# An antibody interface with an Agromyces DUF1918 protein

The target is a DUF1918 domain-containing protein from Agromyces, and the sequence studied may represent a single domain of it. The site spans several strands and their adjoining loops, mixing aromatic and aliphatic side chains with polar groups and arginines. The binder was an antibody Fv, with its VH and VL chains each numbered sequentially. The binding effects described here come from predicted structures and were not measured.

Target sequence: MEVIELRQTRELAAGDTLVNVHGRRFEVTKLVRVGRGIRVHYLTPEGDPGFFTAAPDAMSRVAAPIVVGSHAA

Starting Fv: VH: QVQLQQSGTELKKPGASVKISCKATGYDAIDYKMEWIKQRPGHGLEWIGEILALFGVINYNENFKGKATFTANTSSNTVYMQLSSLTSEDSAVYYCARQDSRNYLDYWGQGTLVTVSA VL: DIVMTQSQKFMSTSVGDRVSVTCKASQNVYDFVAWYQEKPGQSPKTLIYSASTRFSGVPDRFTGSASGTDFTLTITNVQSEDLAEYFCQQGDDYLLTFGGGTKLEIK

Predicted starting complex, target first:
């Protein structure tokens, strides 16, 4: 089960999943500080690379997977 | 084919507001950044800001915070810029332009002339 | 802010010539530089992106190049329809900035 949350660009990390308004999922691969902004690199669902640059406080939709009790192992 | 069609020329008085539309055809505007550019004679091109509805991202040039506001209507494939509290310094041609993911502008609207005079 | 400087405001050339329009960034912008052409009475059109890649439909007589923070748009075999103003633009920051422009006149 996943929860959609709003997250500031400065709080994104590699491995995060961005979700657009149509439900498509984009994997964050790398973040690079560029001037006053942050360049967010991602992969499309098809595996193609892309990026956008945003202010550190700009908000994005992020899927946050629910951590299941994996410690039982 | 990608096209960006902007609304027509605006004549406004100081203190009014104006809302400029940019209708996209040939692609889904939600999927690409839309940039807004100001051009005044002798002042070149000035970036106002951008909206990427795909991820809900809006960035403003600090000089235009409080002046410009971006919105989008996804059902009409249209992006808007509103300019508030108009002064003579807001008299310019305003462009929308689509940004490719590599931060360049691949398609431009035809421009909207805004004239602010008493 | 990253400043893009086009030191030549006006250039004059003749059909068939070679001309270079230059642009200097105030800091490293890697290859995130584009060039635009604005013909009289028309909106800007994209010529070059990623410093040296031609946009679709742009003739190969337009080439972009980079050396450090110095960027160059070169036009070979200049044609009369190349009468325009040329702008560079950096996209290394979310705050996009443009050069002041270079007007090319064709004699």
């Amino acid at each position: 089960m996943e929860v959609i949350e709003l997250r500031q660009t400065r709080e994104l990390a590699a491995g995060d999943t961005l979700v657009n308004v149509h439900g498509r999922r984009f994997e964050v691969t790398k973040l690079v500080r560029v001037g006053r902004g942050i360049r967010v690199h991602y992969l499309t669902p098809e595996g193609d690379p892309g990026f956008f640059t945003a202010a550190p406080d700009a908000m994005s939709r992020v899927a946050a997977p629910i951590v299941v009790g994996s410690h039982a192992a | 084919q990608v096209q960006l069609q902007q609304s027509g020329t605006e004549l406004k008085k100081p203190g009014a507001s104006v809302k400029i539309s940019c209708k996209a055809t040939g692609y889904d505007a939600i999927d690409y950044k839309m940039e807004w550019i100001k051009q005044r004679p002798g002042h070149g091109l000035e970036w106002i800001g951008e909206i990427l509805a795909l991820f809900g991202v809006i960035n403003y040039n600090e000089n235009f915070k409080g002046k410009a506001t971006f919105t989008a209507n996804t059902s009409s494939n249209t992006v808007y810029m509103q300019l508030s509290s108009l002064t003579s310094e807001d008299s310019a041609v305003y462009y929308c332009a689509r940004q490719d993911s590599r931060n360049y502008l691949d398609y431009w609207g035809q421009g909207t002339l805004v004239t602010v005079s008493a | 802010d990253i400043v893009m400087t086009q030191s030549q405001k006006f250039m004059s050339t003749s059909v068939g010539d070679r001309v270079s329009v230059t642009c200097k960034a105030s800091q490293n912008v890697y290859d995130f530089v584009a060039w635009y052409q604005e013909k009289p009475g028309q909106s800007p059109k994209t010529l070059i992106y990623s410093a040296s890649t031609r946009f679709s439909g742009v003739p190969d007589r337009f080439t972009g190049s980079a050396s450090g923070t110095d960027f160059t748009l070169t036009i070979t075999n200049v044609q009369s329809e190349d009468l325009a103003e040329y702008f560079c633009q950096q996209g290394d920051d979310y705050l996009l900035t443009f050069g002041g422009g270079t007007k090319l006149e064709i004699k």

Antibody residues are marked VH or VL, and unmarked residues belong to the target. In the starting model, CDR-H2 lay against Leu18, Asn20, Phe26, Tyr42 and Phe52, while CDR-L3 reached Val34, Arg36, Gly37, Arg39 and the stretch from Thr53 to Ala55. Each mutant was built on, and compared with, the best design at that point, termed the incumbent.

## CDR-H1 and the surroundings of Arg39

VH Ile30Thr + VH Lys33Ser + VL Leu95Thr was predicted to be tolerated. VH Ile30 had rested against Val21 and His22, VH Lys33 had hydrogen-bonded to the Thr53 backbone, and VL Leu95 had grazed Arg36. None of the small polar replacements held a lasting contact, and VL Tyr94 lost its packing against Arg36, suggesting that these interactions contributed little. The starting design remained the incumbent.

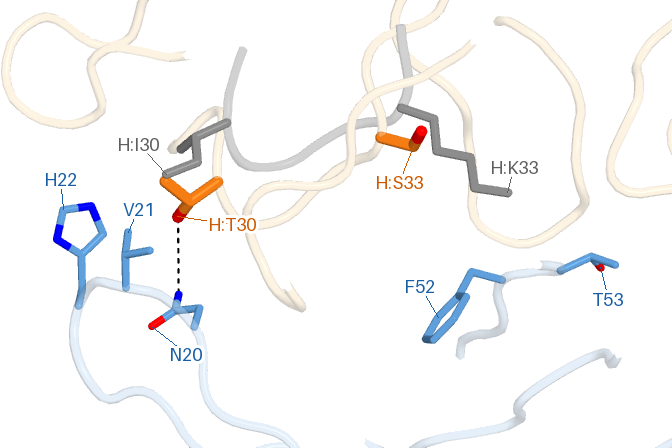
VH Ile30Thr and VH Lys33Ser near Val21, His22 and Thr53, with old side chains in gray, new ones in orange and target residues in blue. Dashes in these pictures mark polar contacts in a single prediction; a bond that most other predictions lack is treated as absent in the text.

The calculation neither favored nor disfavored VH Asn59Phe + VL Phe32Glu + VL Asp92Trp, which was not retained. In CDR-H2, the phenylalanine exchanged backbone hydrogen bonds to Thr53 and Ala55 for packing against Ala55. The salt bridge to Arg39 passed from VL Asp92 to VL Glu32, at the cost of aromatic contact with Arg39 and Phe51, while VL Trp92 covered Val34 and Gly35. Gains and losses may have cancelled.

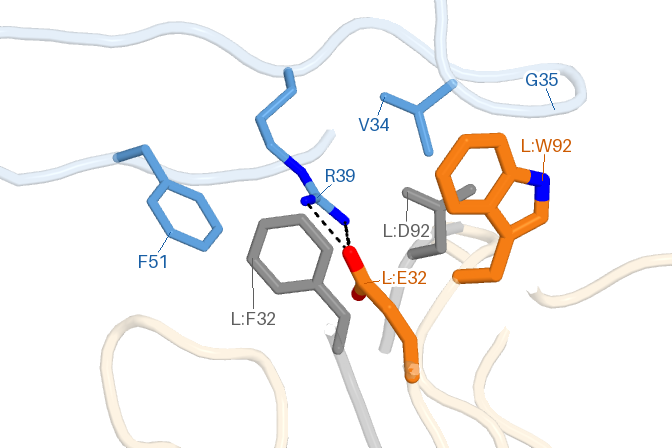
VL Asp92Trp and VL Phe32Glu with Val34, Gly35, Arg39 and Phe51.

VL Phe32Tyr alone was expected to make little difference, and the incumbent stood. The phenylalanine in CDR-L1 had leaned on Arg39 and Phe51, whereas the tyrosine only brushed Arg39. Close packing here therefore seemed dispensable.

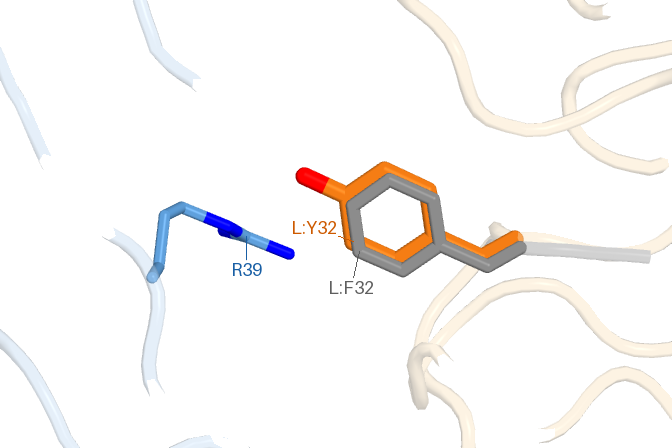
VL Phe32Tyr beside Arg39, with the old binder superimposed on the new pose.

## CDR-L3 and accompanying positions in VH

VH Lys33Thr + VL Asp93Leu + VL Tyr94Arg was predicted to impair binding and was discarded. The mutant could not be placed reliably, so its new contacts are unknown. VL Tyr94 had lain across Arg36, Gly37, Thr53, Ala54 and Ala55, a surface that VL Asp93 only skirted. An arginine would remove that ring and bring positive charge near Arg36. This seems a likelier cause than losing the VH Lys33 hydrogen bond, which had been tolerated earlier, although no substitution was isolated.

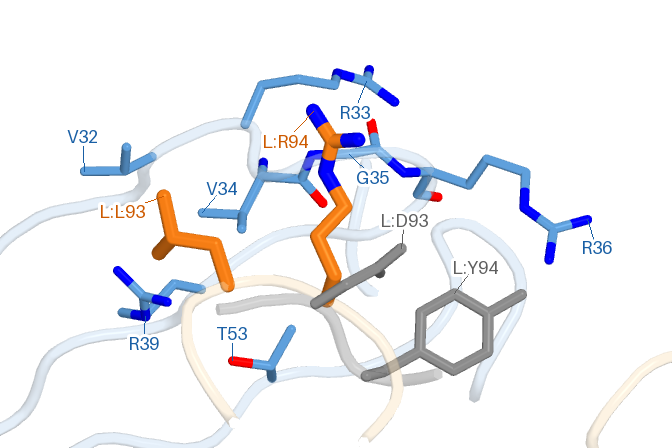
VL Tyr94Arg and VL Asp93Leu near Val34, Arg36 and Thr53, with the mutant superimposed on the earlier pose.

Predicted binding was essentially unchanged by VH Asp28Asn, which was not kept. Neither side chain at this CDR-H1 position engaged the target consistently. Contacts from VH Ile30 to Val21 and from VH Asn59 to the Ala55 backbone lapsed without evident cost.

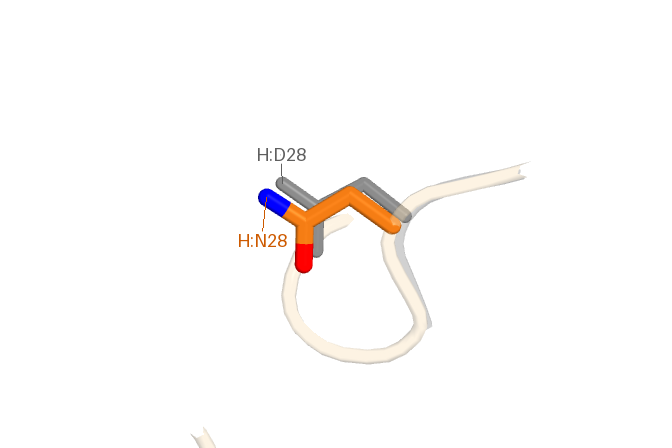
VH Asp28Asn, with the old binder superimposed on the new pose and no target residue close enough to draw.

VH Asp28Gln + VH Asn103Ala + VL Tyr94Asp was expected to hurt, and the incumbent was retained. No dependable binding geometry emerged. VH Asp28 had made no lasting contact, and VH Asn103 in CDR-H3 had only skimmed Phe51 and Thr53, making the loss of VL Tyr94 the plausible cause. Aspartate might complement Arg36 in charge, but it cannot cover the same surface as a ring.

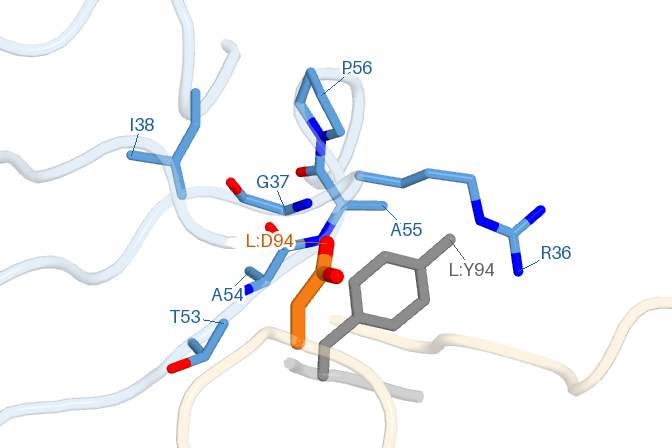
VL Tyr94Asp among Arg36, Gly37 and Thr53 to Ala55, with the mutant superimposed on the earlier pose.

The VL Asp92Tyr + VL Leu95Trp mutant was predicted to bind more tightly and became the incumbent. VL Tyr92 gave up the salt bridge and backbone hydrogen bond to Arg39 but extended its packing from Val34 to Gly35. VL Trp95 settled against Arg36, which leucine had scarcely reached, and VL Asp93 gained contact with Gly35. Flat rings suit both exposed glycine backbone and an arginine side chain, so fuller coverage of this loop may explain the gain. Neither substitution can be credited alone.

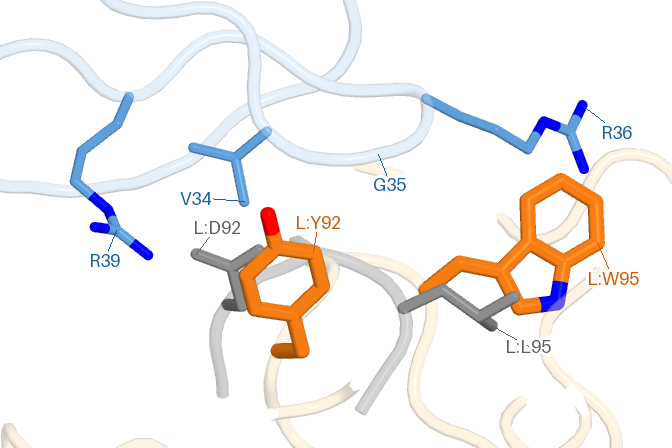
VL Asp92Tyr and VL Leu95Trp with Val34, Gly35, Arg36 and Arg39.

VL Asp93Ser + VL Trp95Leu was disfavored by the calculation and set aside. In the incumbent, VL Asp93 lay against Gly35 and Arg36 and hydrogen-bonded to the Arg36 backbone, while VL Trp95 also contacted Arg36. Shortening both side chains probably loosened the hold on this loop, but the mutant's placement was too uncertain to confirm it.

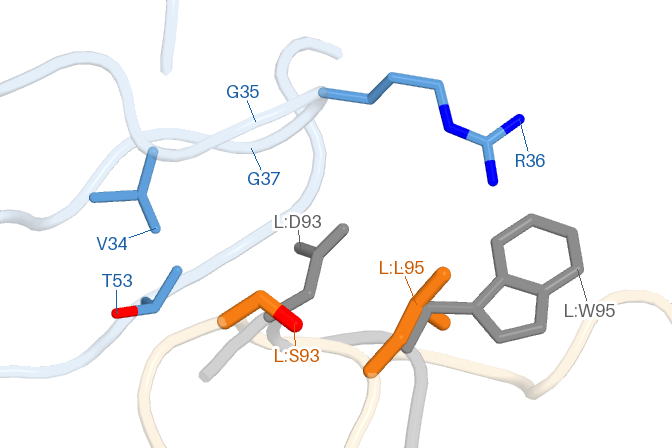
VL Asp93Ser and VL Trp95Leu beside the loop from Val34 to Gly37.

VL Tyr94Trp was predicted to be damaging and was not adopted. The indole kept Thr53, Ala54 and Ala55 but lost Arg36 and Gly37. Contacts also shifted elsewhere: VH Asp31 gained a salt bridge to Arg24, for example, while VH Leu54 lost its backbone hydrogen bond with Val21 and VH Val57 left Phe52. The position apparently required the shape of tyrosine as well as its aromatic character.

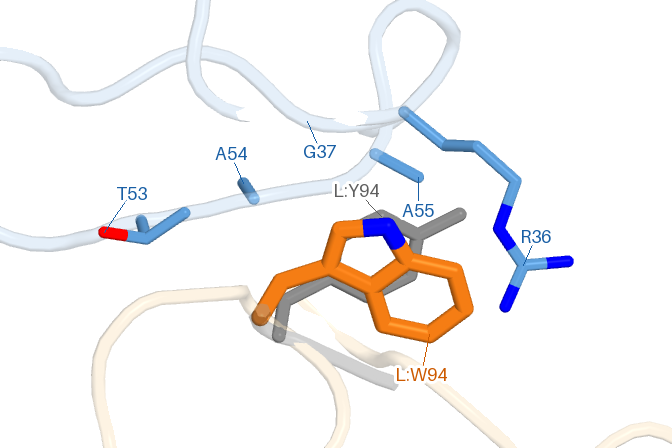
VL Tyr94Trp with Arg36, Gly37, Thr53, Ala54 and Ala55.

## CDR-H2 and the VL loops

With VH Phe55Leu, the Fv was predicted to bind more weakly, so the phenylalanine stayed. Its ring had nestled among Leu18, Phe26, Tyr42 and Phe52. The mutant yielded no trustworthy pose, but leucine, though hydrophobic, is smaller and nonplanar and presumably filled this aromatic cluster less well.

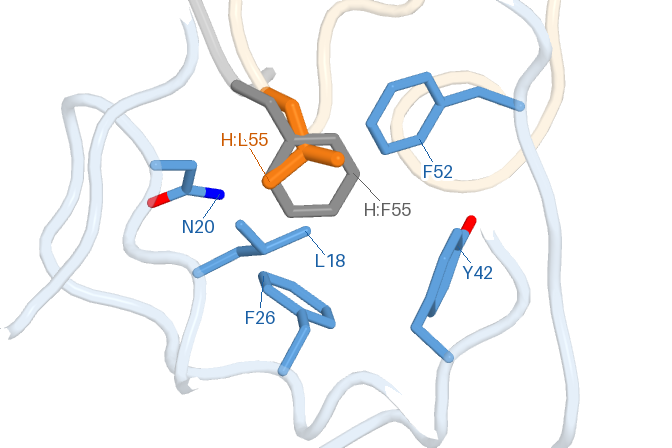
VH Phe55Leu among Leu18, Asn20, Phe26, Tyr42 and Phe52.

VH Phe55Pro + VL Phe32Trp was predicted to impair binding severely and was rejected. Again the complex could not be modelled with confidence. VL Phe32 had only marginal contact with Arg39, which points toward VH Pro55 without excluding a cost from the bulky tryptophan. Proline would vacate the aromatic cluster and could also distort the CDR-H2 backbone.

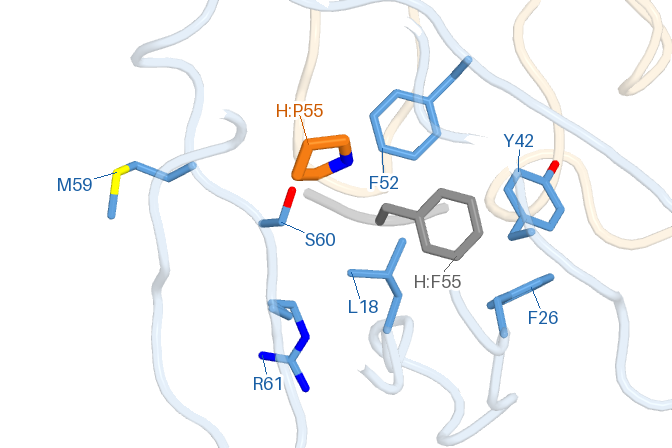
VH Phe55Pro with Leu18, Phe26, Tyr42, Phe52 and Arg61.

The calculation disfavored VL Asp93Tyr, leaving the incumbent unchanged. This substitution isolated the aspartate that contacted Gly35 and hydrogen-bonded to the Arg36 backbone. Although the new geometry was unresolved, the result agreed with the mutants carrying leucine or serine here, suggesting that a compact acidic residue suits this positively charged loop.

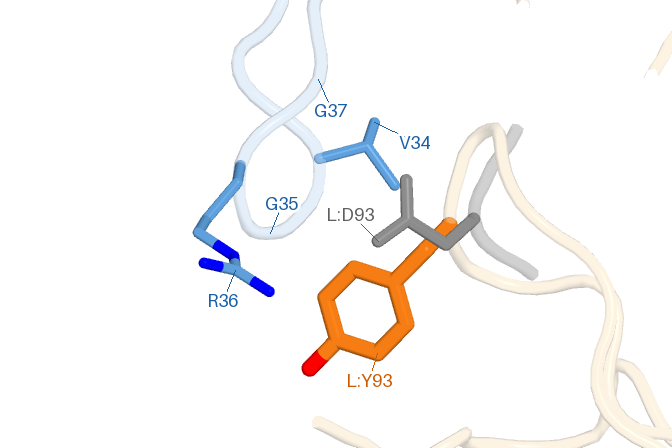
VL Asp93Tyr beside Val34, Gly35, Arg36 and Gly37.

VH Leu54Gln was predicted to improve binding greatly and was carried forward. Like leucine, glutamine lay against Asn20 and kept the backbone-to-backbone hydrogen bond with Val21, but it added a hydrogen bond to Asn20. The gain probably came from giving this polar residue a partner without sacrificing packing.

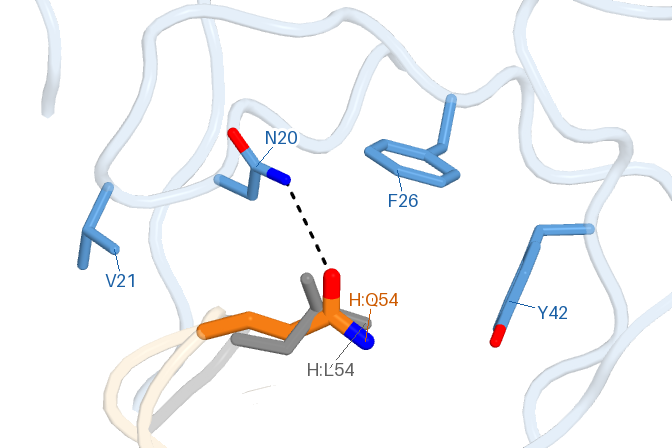
VH Leu54Gln with Asn20, Val21, Phe26 and Tyr42.

VH Gln99Arg + VL Tyr30Asp + VL Phe32Ala was expected to help, and this mutant became the incumbent. None of the new side chains engaged the target consistently, and of the old ones only VL Phe32 had grazed it, at Arg39. VL Asp93 gained packing against Val34, but the contacts do not adequately explain the improvement.

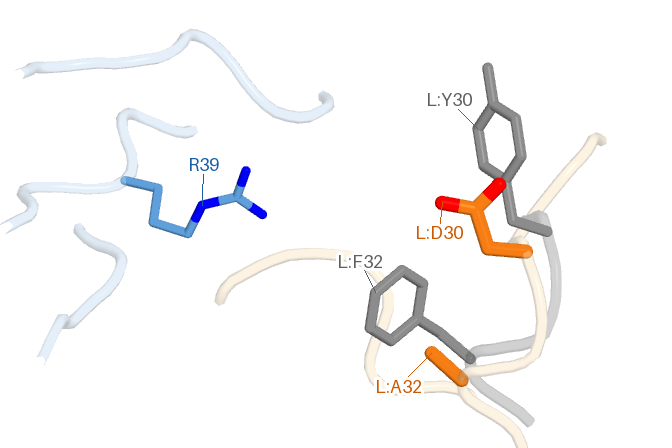
VL Phe32Ala and VL Tyr30Asp near Arg39.

VH Ala53Pro + VH Phe55Ala + VL Tyr94Asp was predicted to be highly damaging and was not retained. VH Ala53 had made only glancing contact with Val21. VH Phe55, however, now touched Val19 and Asn20 as well as the aromatic cluster, and formed a backbone hydrogen bond with Arg61. No reliable pose was obtained. Removing both this ring and that of VL Tyr94 probably deprived each chain of its anchor, and proline may have added strain.

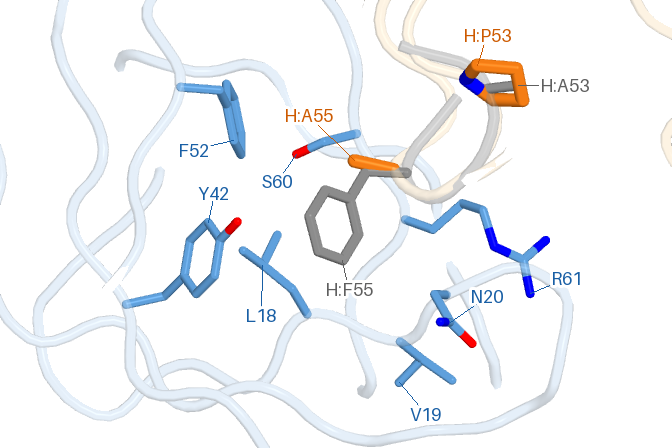
VH Phe55Ala and VH Ala53Pro near Leu18, Asn20, Tyr42 and Phe52, with the mutant superimposed on the earlier pose.

## The resulting interface

The best design carried VH Leu54Gln + VH Gln99Arg + VL Tyr30Asp + VL Phe32Ala + VL Asp92Tyr + VL Leu95Trp. It was predicted to bind far more tightly than the starting Fv, through a confidently modelled interface.

Final Fv: VH: QVQLQQSGTELKKPGASVKISCKATGYDAIDYKMEWIKQRPGHGLEWIGEILAQFGVINYNENFKGKATFTANTSSNTVYMQLSSLTSEDSAVYYCARRDSRNYLDYWGQGTLVTVSA VL: DIVMTQSQKFMSTSVGDRVSVTCKASQNVDDAVAWYQEKPGQSPKTLIYSASTRFSGVPDRFTGSASGTDFTLTITNVQSEDLAEYFCQQGYDYWLTFGGGTKLEIK

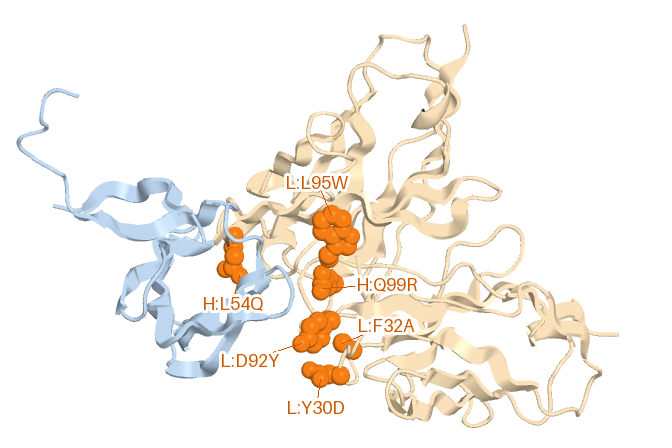
The final complex, with the target in pale blue, the binder in pale orange and side chains differing from the start as orange spheres.

The predictions favor two aromatic anchors: phenylalanine at VH 55, among Leu18, Phe26, Tyr42 and Phe52, and tyrosine at VL 94, spanning Arg36, Gly37 and Thr53 to Ala55. Beside the first, they favor glutamine at VH 54 to hydrogen-bond with Asn20. Around the second, they favor aspartate at VL 93 and, as a pair, tyrosine at VL 92 and tryptophan at VL 95, covering Val34 to Arg36. The contacts of CDR-H1 and those with Arg39 appeared expendable. The calculations argue against smaller side chains at VH 55, charged or larger ones at VL 94, and loss of the acid at VL 93.